# Design review: a nanobody against a lamin tail domain-containing protein

The target was a lamin tail domain-containing protein from a Candidatus Bathyarchaeota archaeon, possibly a single domain of it. Its site spanned several strands and adjoining loops, mixing aliphatic side chains with histidines and other polar groups.

Target sequence: MTMNSYRINNPTNVTLNLMNPGSVAVALIAYHVKDSSGDQYANGNWSGPSIAPGAAISINIVIDGTAFTFHAGMYYTVEIVTLHRYFTFTIP

Starting nanobody (VHH, 126 residues): QVQLQESGGGLVMTGGSLRLSCAVSGRTLSNFAMAWFRQAPGKEREFVSGMIWNTGNTYSADSVKDRFTISRDKTKNTVYLQMNSLKPEDTAVYYCAALGLDRDSSGSEWEPVIYWGQGTQVTVSS

Structure prediction before any mutation:
Amino acid sequence: MTMNSYRINNPTNVTLNLMNPGSVAVALIAYHVKDSSGDQYANGNWSGPSIAPGAAISINIVIDGTAFTFHAGMYYTVEIVTLHRYFTFTIP
Amino acid sequence: QVQLQESGGGLVMTGGSLRLSCAVSGRTLSNFAMAWFRQAPGKEREFVSGMIWNTGNTYSADSVKDRFTISRDKTKNTVYLQMNSLKPEDTAVYYCAALGLDRDSSGSEWEPVIYWGQGTQVTVSS
């Protein structure tokens, strides 16, 4: 699973454009986000979508804004747990 | 401490059936996915079938989707793999896995985790 692009929609919401280049559907079950200071947000109770083989999807990563917020020009790490493994993406 | 224990492997003839079990102790499976993987000698471990514990939604590799069915028993905290119409290429060690977010060793941070069982051998003879 790869990230083609992202967009910061507001301080608590980022869209990720993800693509499944593999041969098995990828079901997204949880996400965890950290900023450059190590502040974090976890959503382990997420009914995320599935991505069919060869398909792309846009997902929204939503945080509560308590520990940190999304700001253009700042670095964030997004970890996404799936049925197969977890994936790590950086913003930018 | 999370423990996954597979059972039900063995020797079976081509066309036969087996049911694998994976009992999970030390953790409730809320917000976890459960999956079966397999690894044949000299090959990489591959995904076989998986299930989102809370919803019961299932996903399977194309090579097994018509023959293998994943299921669960919530009261026993156990996941199953029903394997039908077995072929020699299904010969492998089968691993149960639990995937999710958990607290790290400090208890203060979340981290993605994969908990693995020890595996059970399935051998399909012609």
């Amino acid at each position: 699973m790869t990230m083609n692009s992202y967009r910061i929609n507001n301080p608590t919401n980022v869209t990720l454009n993800l693509m499944n280049p593999g041969s098995v559907a990828v079901a997204l079950i949880a996400y965890h986000v950290k900023d450059s200071s190590g502040d974090q947000y976890a959503n382990g109770n997420w009914s995320g979508p599935s991505i069919a083989p060869g398909a792309a999807i846009s997902i929204n990563i939503v945080i509560d804004g308590t520990a940190f917020t999304f700001h253009a020009g700042m670095y964030y790490t997004v970890e996404i747990v799936t049925l197969h493994r977890y994936f790590t993406f950086t913003i930018p | 401490q999370v423990q996954l224990q597979e059972s039900g492997g063995g020797l079976v003839m081509t066309g036969g059936s087996l049911r694998l079990s994976c009992a999970v102790s030390g953790r409730t499976l809320s917000n976890f996915a459960m999956a079966w993987f397999r690894q044949a000698p000299g090959k990489e471990r591959e995904f076989v079938s998986g299930m989102i514990w809370n919803t019961g939604n299932t996903y399977s590799a194309d090579s097994v989707k018509d023959r293998f069915t994943i299921s669960r028993d919530k009261t026993k905290n156990t996941v199953y793999l029903q394997m039908n119409s077995l072929k020699p290429e299904d010969t492998a060690v089968y691993y149960c896995a639990a995937l999710g977010l958990d607290r790290d060793s400090s208890g203060s941070e979340w981290e993605p985790v994969i908990y693995w069982g020890q595996g059970t051998q399935v051998t399909v003879s012609s």

Numbering is sequential along each chain and follows no antibody scheme. At the outset, the binder's CDR1 lay against target Gly44 and Asn45, while CDR3 reached target His32, Gln40 and Tyr86. All three CDRs met at target Leu83, and framework phenylalanines covered target His84.

Every structure and binding outcome here was estimated by computation, and none was measured.

## 1. Positions 35, 100 and 110

The first mutant changed binder alanine 35 to leucine, glycine 100 to phenylalanine and tryptophan 110 to phenylalanine. Ala35 had grazed target Leu83, and Gly100 target Ile29 and Val81. Trp110 had rested on target His32 and Ala42, with backbone hydrogen bonds to His32 and Gln40.

The combination appeared highly detrimental to predicted binding. No reliable complex emerged, and the substitutions could not be judged separately.

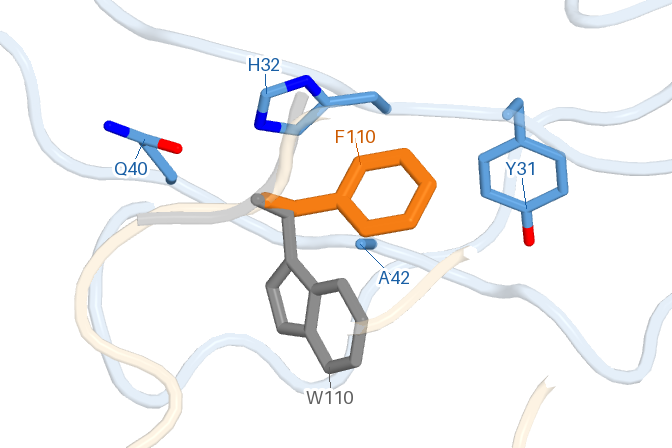
Tryptophan 110 (gray) to phenylalanine (orange), with target Tyr31, His32, Gln40 and Ala42 in blue. Dashes in these pictures mark polar contacts in a single prediction; the text counts only contacts that most of the models share.

## 2. Positions 31 and 110

Asparagine 31 to serine accompanied tryptophan 110 to tyrosine. The old side chains had lain on target Gly44 and Asn45, and on His32 and Ala42, respectively.

With this pair, affinity was expected to decrease. Tyr110 kept the backbone hydrogen bonds but lost the packing on target His32, and Ser31 only brushed the target. Either smaller side chain may have left useful surface uncovered.

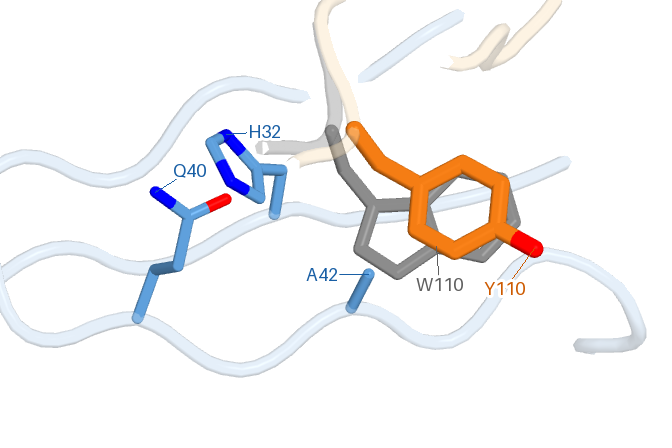
Tryptophan 110 to tyrosine, beside target His32, Gln40 and Ala42.

## 3. Positions 59 and 99

This mutant changed tyrosine 59 to glutamate and leucine 99 to glutamate. Tyr59 had touched target Ala27, Ser50 and Leu83, and Leu99 target Leu83, His84 and Arg85.

Compared with the parent sequence, it was predicted to reduce affinity sharply and had no dependable pose. Burying charge around target Leu83 was a plausible cause.

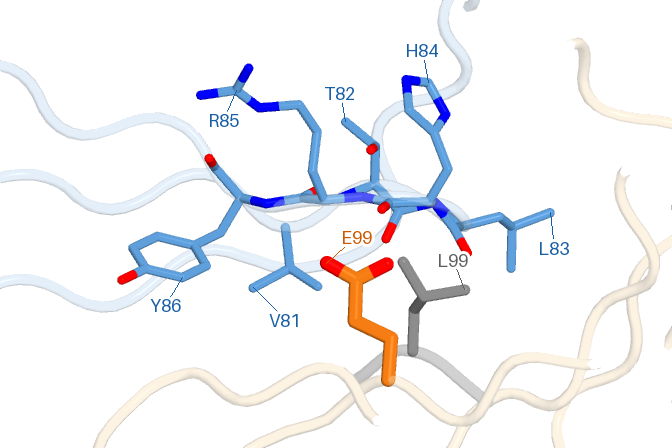
Leucine 99 to glutamate, with target Val81 through Tyr86.

## 4. Positions 100 and 110

Glycine 100 to phenylalanine, near target Ile29 and Val81, was paired with tryptophan 110 to leucine, over target His32 and Ala42.

The modelled binder held the target far less firmly and could not be placed with confidence. Losing the broad indole ring may have mattered, though it was not tested alone.

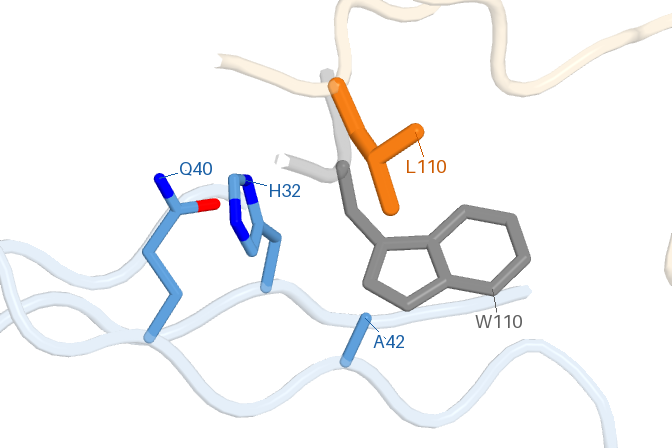
Tryptophan 110 to leucine, near target His32, Gln40 and Ala42.

## 5. Position 35

Consider alanine 35 to isoleucine, where a methyl group had just reached target Leu83. It hurt predicted binding badly.

Ile35 packed against that leucine and binder Leu99 gained target Val81, but binder Phe37 lost target His84 and binder Tyr59 lost target Ser50. The extra bulk probably shifted the surrounding interface.

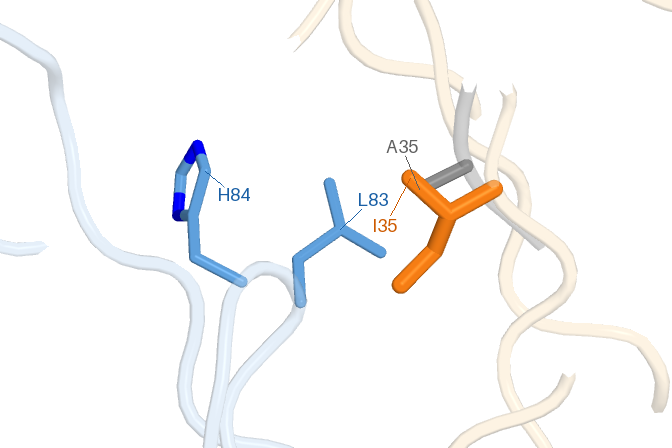
Alanine 35 to isoleucine, with target Leu83 and His84.

## 6. Positions 31, 59 and 110

The substitutions were asparagine 31 to tyrosine, tyrosine 59 to threonine and tryptophan 110 to serine. The original residues' partners included target Asn45, Leu83 and His32, respectively.

According to the model, binding likely diminished greatly. No trustworthy pose remained, perhaps because three separate patches had been disturbed at once.

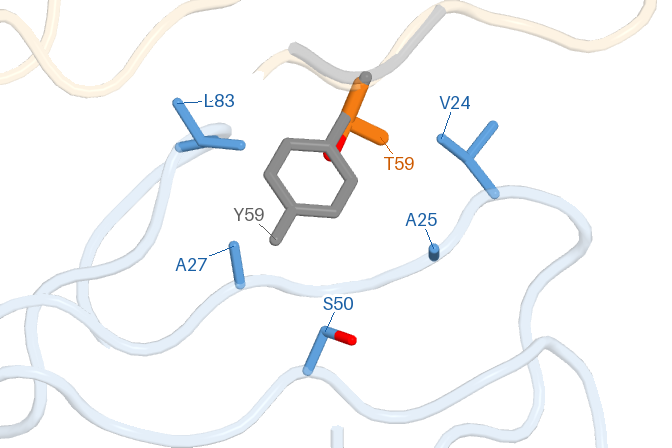
Tyrosine 59 to threonine, laid onto the parent's pose, with target Val24, Ala25, Ala27, Ser50 and Leu83.

## 7. Position 31

Asparagine 31 to leucine replaced the amide lying against target Gly44 and Asn45.

It appeared detrimental to computed binding. Leu31 touched the same residues, so the contacts did not explain the loss, although an amide may better suit this polar loop.

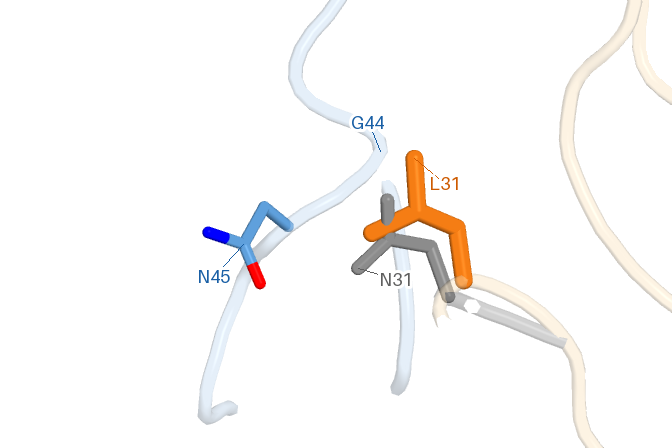
Asparagine 31 to leucine, beside target Gly44 and Asn45.

## 8. Position 100

Glycine 100 to tyrosine added a ring where the binder had only skimmed target Ile29 and Val81.

Affinity was expected to increase, and this mutant became the parent sequence. Tyr100 itself only grazed target Val81, while target Gly44 exchanged its contact with binder Asn31 for one with binder Leu101. The benefit may have been indirect, since replacing glycine restricts a loop's flexibility.

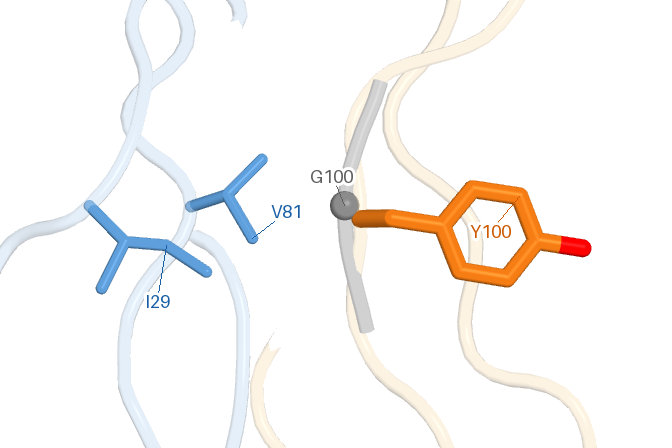
Glycine 100 to tyrosine, with target Ile29 and Val81.

## 9. Positions 30, 31 and 110

This mutant combined serine 30 to leucine, asparagine 31 to leucine and tryptophan 110 to asparagine. Ser30 had brushed target Gly44 and Asn45, Asn31 had rested on target Asn45, and Trp110 on target His32, Gln40 and Ala42.

Against the parent sequence, it was predicted to reduce affinity severely, with no credible pose. Leu31 had already been unfavorable alone, and removing the indole probably added to the cost.

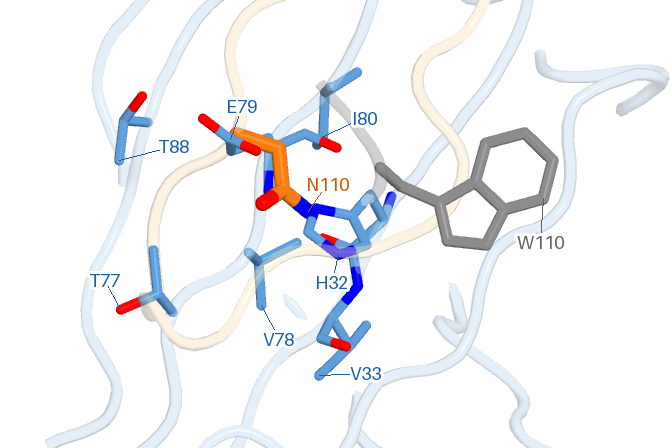
Tryptophan 110 to asparagine, laid onto the parent's pose, with target residues including His32, Val33 and Glu79.

## 10. Positions 52, 99 and 112

Isoleucine 52 to methionine, leucine 99 to lysine and proline 112 to leucine came together. Ile52 had contacted target Ile29, Leu99 the target's Leu83 loop, and Pro112 target Glu79 and Tyr86.

With these substitutions, the binder held the target much less firmly in the prediction. Lacking a reliable pose, the effects of new charge and altered shape could not be separated.

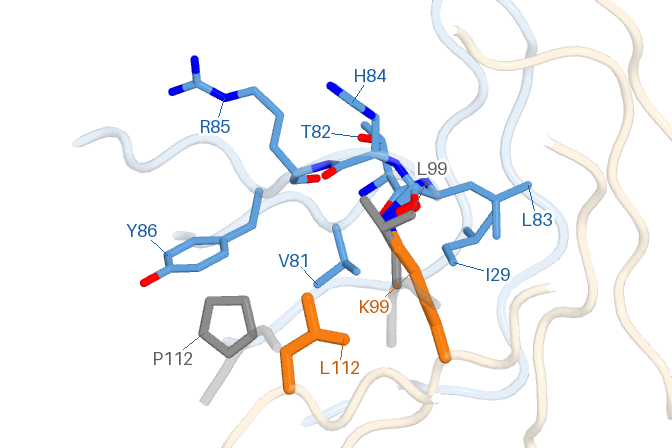
Leucine 99 to lysine and proline 112 to leucine, with target Ile29 and Val81 through Tyr86.

## 11. Position 99

Take leucine 99 to lysine alone, at the contact with target Leu83, His84 and Arg85. It greatly harmed predicted binding and left no convincing complex.

Both charges had now fared poorly here, although glutamate was never isolated. The position probably needed a nonpolar side chain, which is less costly to bury.

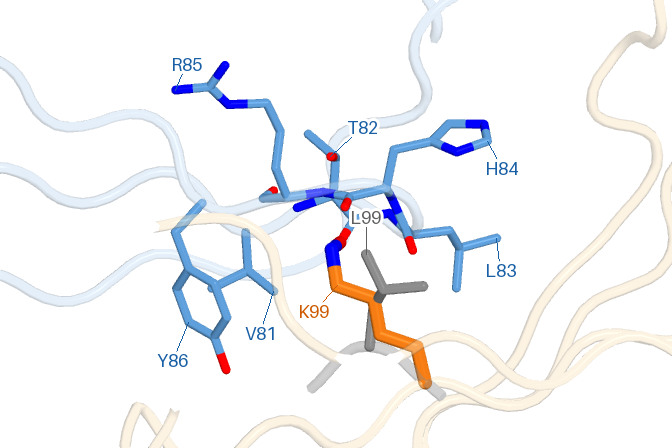
Leucine 99 to lysine, facing target Val81 through Tyr86.

## 12. Positions 31, 54 and 112

The mutant carried asparagine 31 to aspartate, asparagine 54 to glutamate and proline 112 to tryptophan. Target Asn45 had packed against binder Asn31 and hydrogen-bonded to binder Asn54, while Pro112 had sat on target Glu79 and Tyr86.

From what the model said, binding likely fell steeply, and the pose was unresolved. Two acids near one loop, or a large ring in place of proline, could each have been responsible.

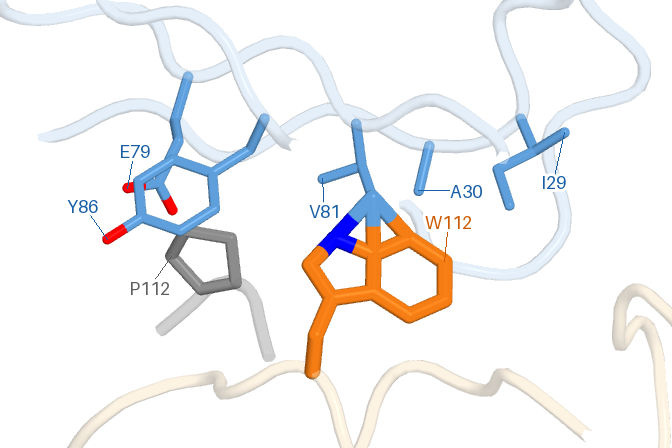
Proline 112 to tryptophan, with target Ile29, Ala30, Glu79, Val81 and Tyr86.

## 13. Position 30

Serine 30 to threonine altered a residue in glancing contact with target Gly44 and Asn45.

It appeared inconsequential for predicted binding and was not retained. Thr30 made no consistent contact, suggesting that this side chain contributed little.

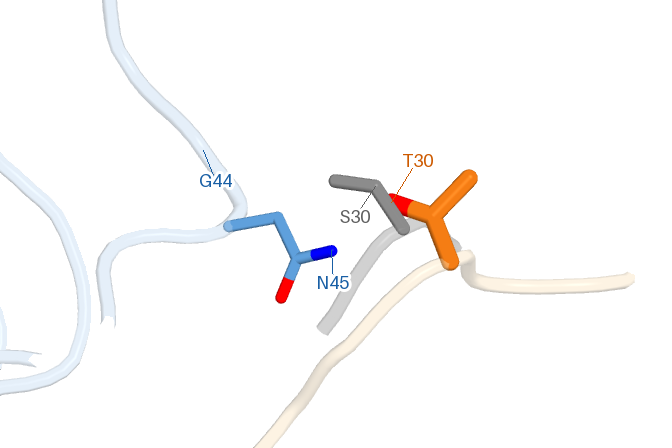
Serine 30 to threonine, near target Gly44 and Asn45.

## 14. Positions 32 and 59

Phenylalanine 32 to methionine was combined with tyrosine 59 to valine. Phe32 had grazed target Ile29, and Tyr59 had covered target Ala25, Ala27, Ser50 and Leu83.

With both in place, affinity was expected to rise, and the mutant became the parent sequence. Met32 remained marginal, and Val59 kept target Ala25 and Leu83. Binder Ser30 settled onto target Gly44, and binder Asn31 gained hydrogen bonds to the backbones of target Ile29 and Gly44, though binder Ser108 lost its bond to target Gln40. A better-seated CDR1 was a possible explanation, but neither substitution could take sole credit.

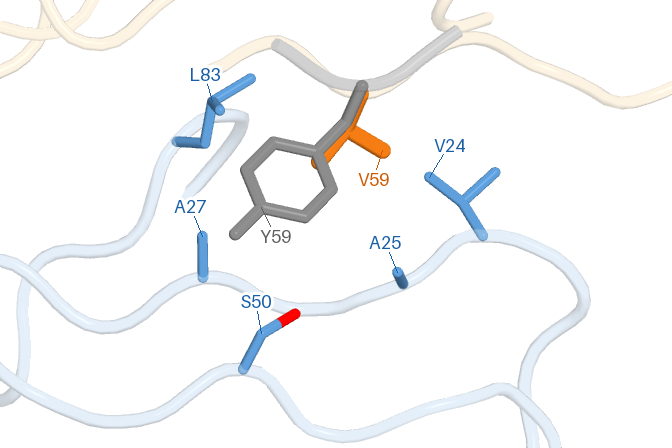
Tyrosine 59 to valine, with target Val24, Ala25, Ala27, Ser50 and Leu83.

## 15. Positions 34, 108 and 109

Next came methionine 34 to valine, serine 108 to asparagine and glutamate 109 to lysine. Met34 had no stable target contact, and Ser108 had skimmed target Gln40. Glu109 had leaned on that glutamine and formed a salt bridge with target Lys34.

Compared with the parent sequence, the trio was predicted to enhance affinity and was carried forward. Val34 and Asn108 behaved like their predecessors, Lys109 kept target Gln40 without the salt bridge, and binder Ile52 gained target Leu83. The bridge seemed dispensable, but the contacts did not clearly explain the gain.

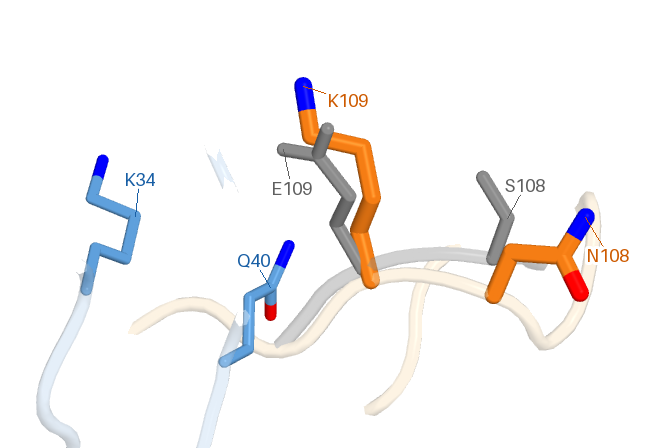
Glutamate 109 to lysine and serine 108 to asparagine, with target Lys34 and Gln40.

## 16. Positions 29 and 114

This mutant changed binder leucine 29 to isoleucine and isoleucine 114 to leucine. Leu29 had made a backbone hydrogen bond to target Asn45, and Ile114 had touched target Tyr86.

With these substitutions, the modelled binder held the target far less firmly. Leu114 kept its partner, but binder Ile29 lost steady contact and binder Ser30 left target Gly44. Binder Asn31 lost its packing on target Ile29 and bonded to target Gly44 through its side chain instead of its backbone. CDR1 had probably shifted, though neither substitution was isolated.

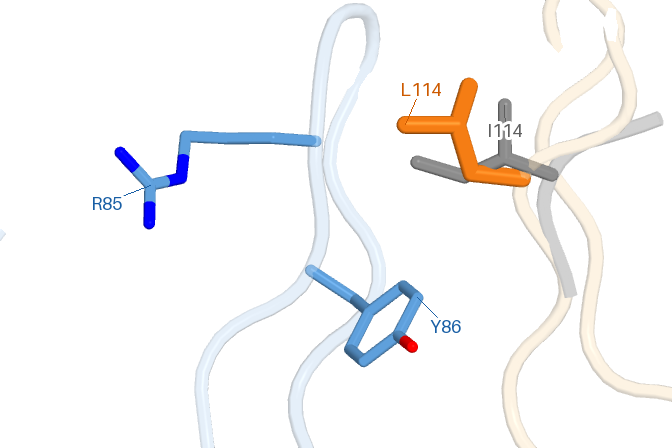
Isoleucine 114 to leucine, beside target Arg85 and Tyr86.

## 17. Positions 29 and 35

Consider leucine 29 to valine with alanine 35 to threonine, at the backbone bond to target Asn45 and the light contact with target Leu83. Predicted binding hardly changed, and the parent sequence stayed.

Val29 lost steady contact and CDR1 shed contacts with target Ile29 and Gly44, but binder Asn31 and Asn54 gained hydrogen bonds to target Asn45. Thr35, smaller than isoleucine, packed against target Leu83 and hydrogen-bonded to its backbone. Gains and losses may have cancelled.

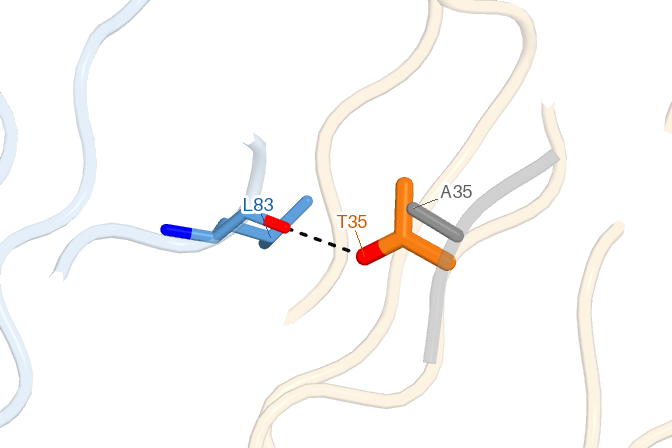
Alanine 35 to threonine, next to target Leu83.

## 18. Positions 57 and 109

Asparagine 57 to tryptophan joined lysine 109 to tyrosine. Asn57 had scarcely reached target Leu83, and Lys109 had lain on target Gln40.

The model indicated that binding likely diminished. Trp57 covered target Ala27, Ser50 and Leu83, while target Gln40 met Tyr109 and gained a bond to the backbone of binder Asn108. However, binder Ile52 lost target Leu83 and binder Val59 lost target Ala25, so the indole may have displaced better packing.

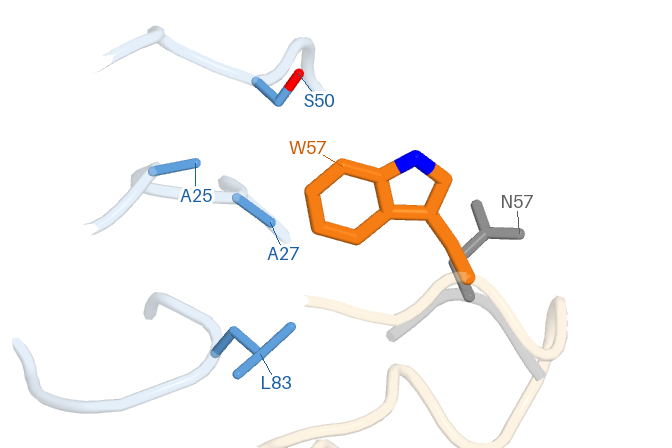
Asparagine 57 to tryptophan, with target Ala25, Ala27, Ser50 and Leu83.

## 19. Position 50

Glycine 50 to threonine added a side chain where the binder had lightly touched target Leu83.

It appeared strongly detrimental to predicted binding. Thr50 pressed on that leucine, but binder Phe47 lost contact with it and binder Lys109 left target Gln40. Glycine had probably provided the room that the leucine needed.

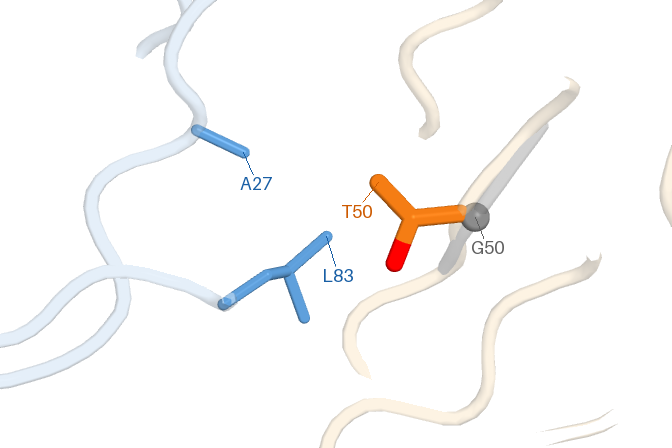
Glycine 50 to threonine, with the old binder laid onto the new pose beside target Ala27 and Leu83.

## The resulting design

Mutant 15 was the best overall, with a confidently modelled interface and far better predicted binding than the start. It carried Met32, Val34, Val59, Tyr100, Asn108 and Lys109.

Final sequence: QVQLQESGGGLVMTGGSLRLSCAVSGRTLSNMAVAWFRQAPGKEREFVSGMIWNTGNTVSADSVKDRFTISRDKTKNTVYLQMNSLKPEDTAVYYCAALYLDRDSSGNKWEPVIYWGQGTQVTVSS

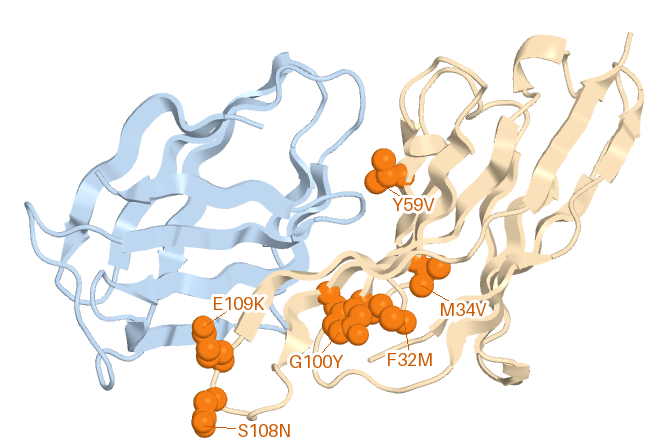
The final complex, with the target pale blue, the binder pale orange and the substituted side chains as orange spheres.

## What this target wanted

The predictions favored a nonpolar cradle around target Leu83 and His84, built from binder Ala33, Phe37, Phe47, Ile52, Val59 and Leu99. It appeared to need room, provided by glycine at binder position 50 and a small residue at 35.

In CDR3, they favored Trp110 over target His32 and Ala42, Leu101 across the strands, Pro112 and Ile114 against target Tyr86, and tyrosine rather than glycine at 100. Every mutant lacking Trp110 fared worse, although each also carried other substitutions. In CDR1, the hydrogen-bonding Asn31 was preferred beside target Gly44 and Asn45.

The predictions argued against charge at binder position 99, leucine at 31 and crowding around target Leu83, where new contacts repeatedly came at the expense of existing ones. The favored mutants kept the central packing intact and mostly changed residues at its margins.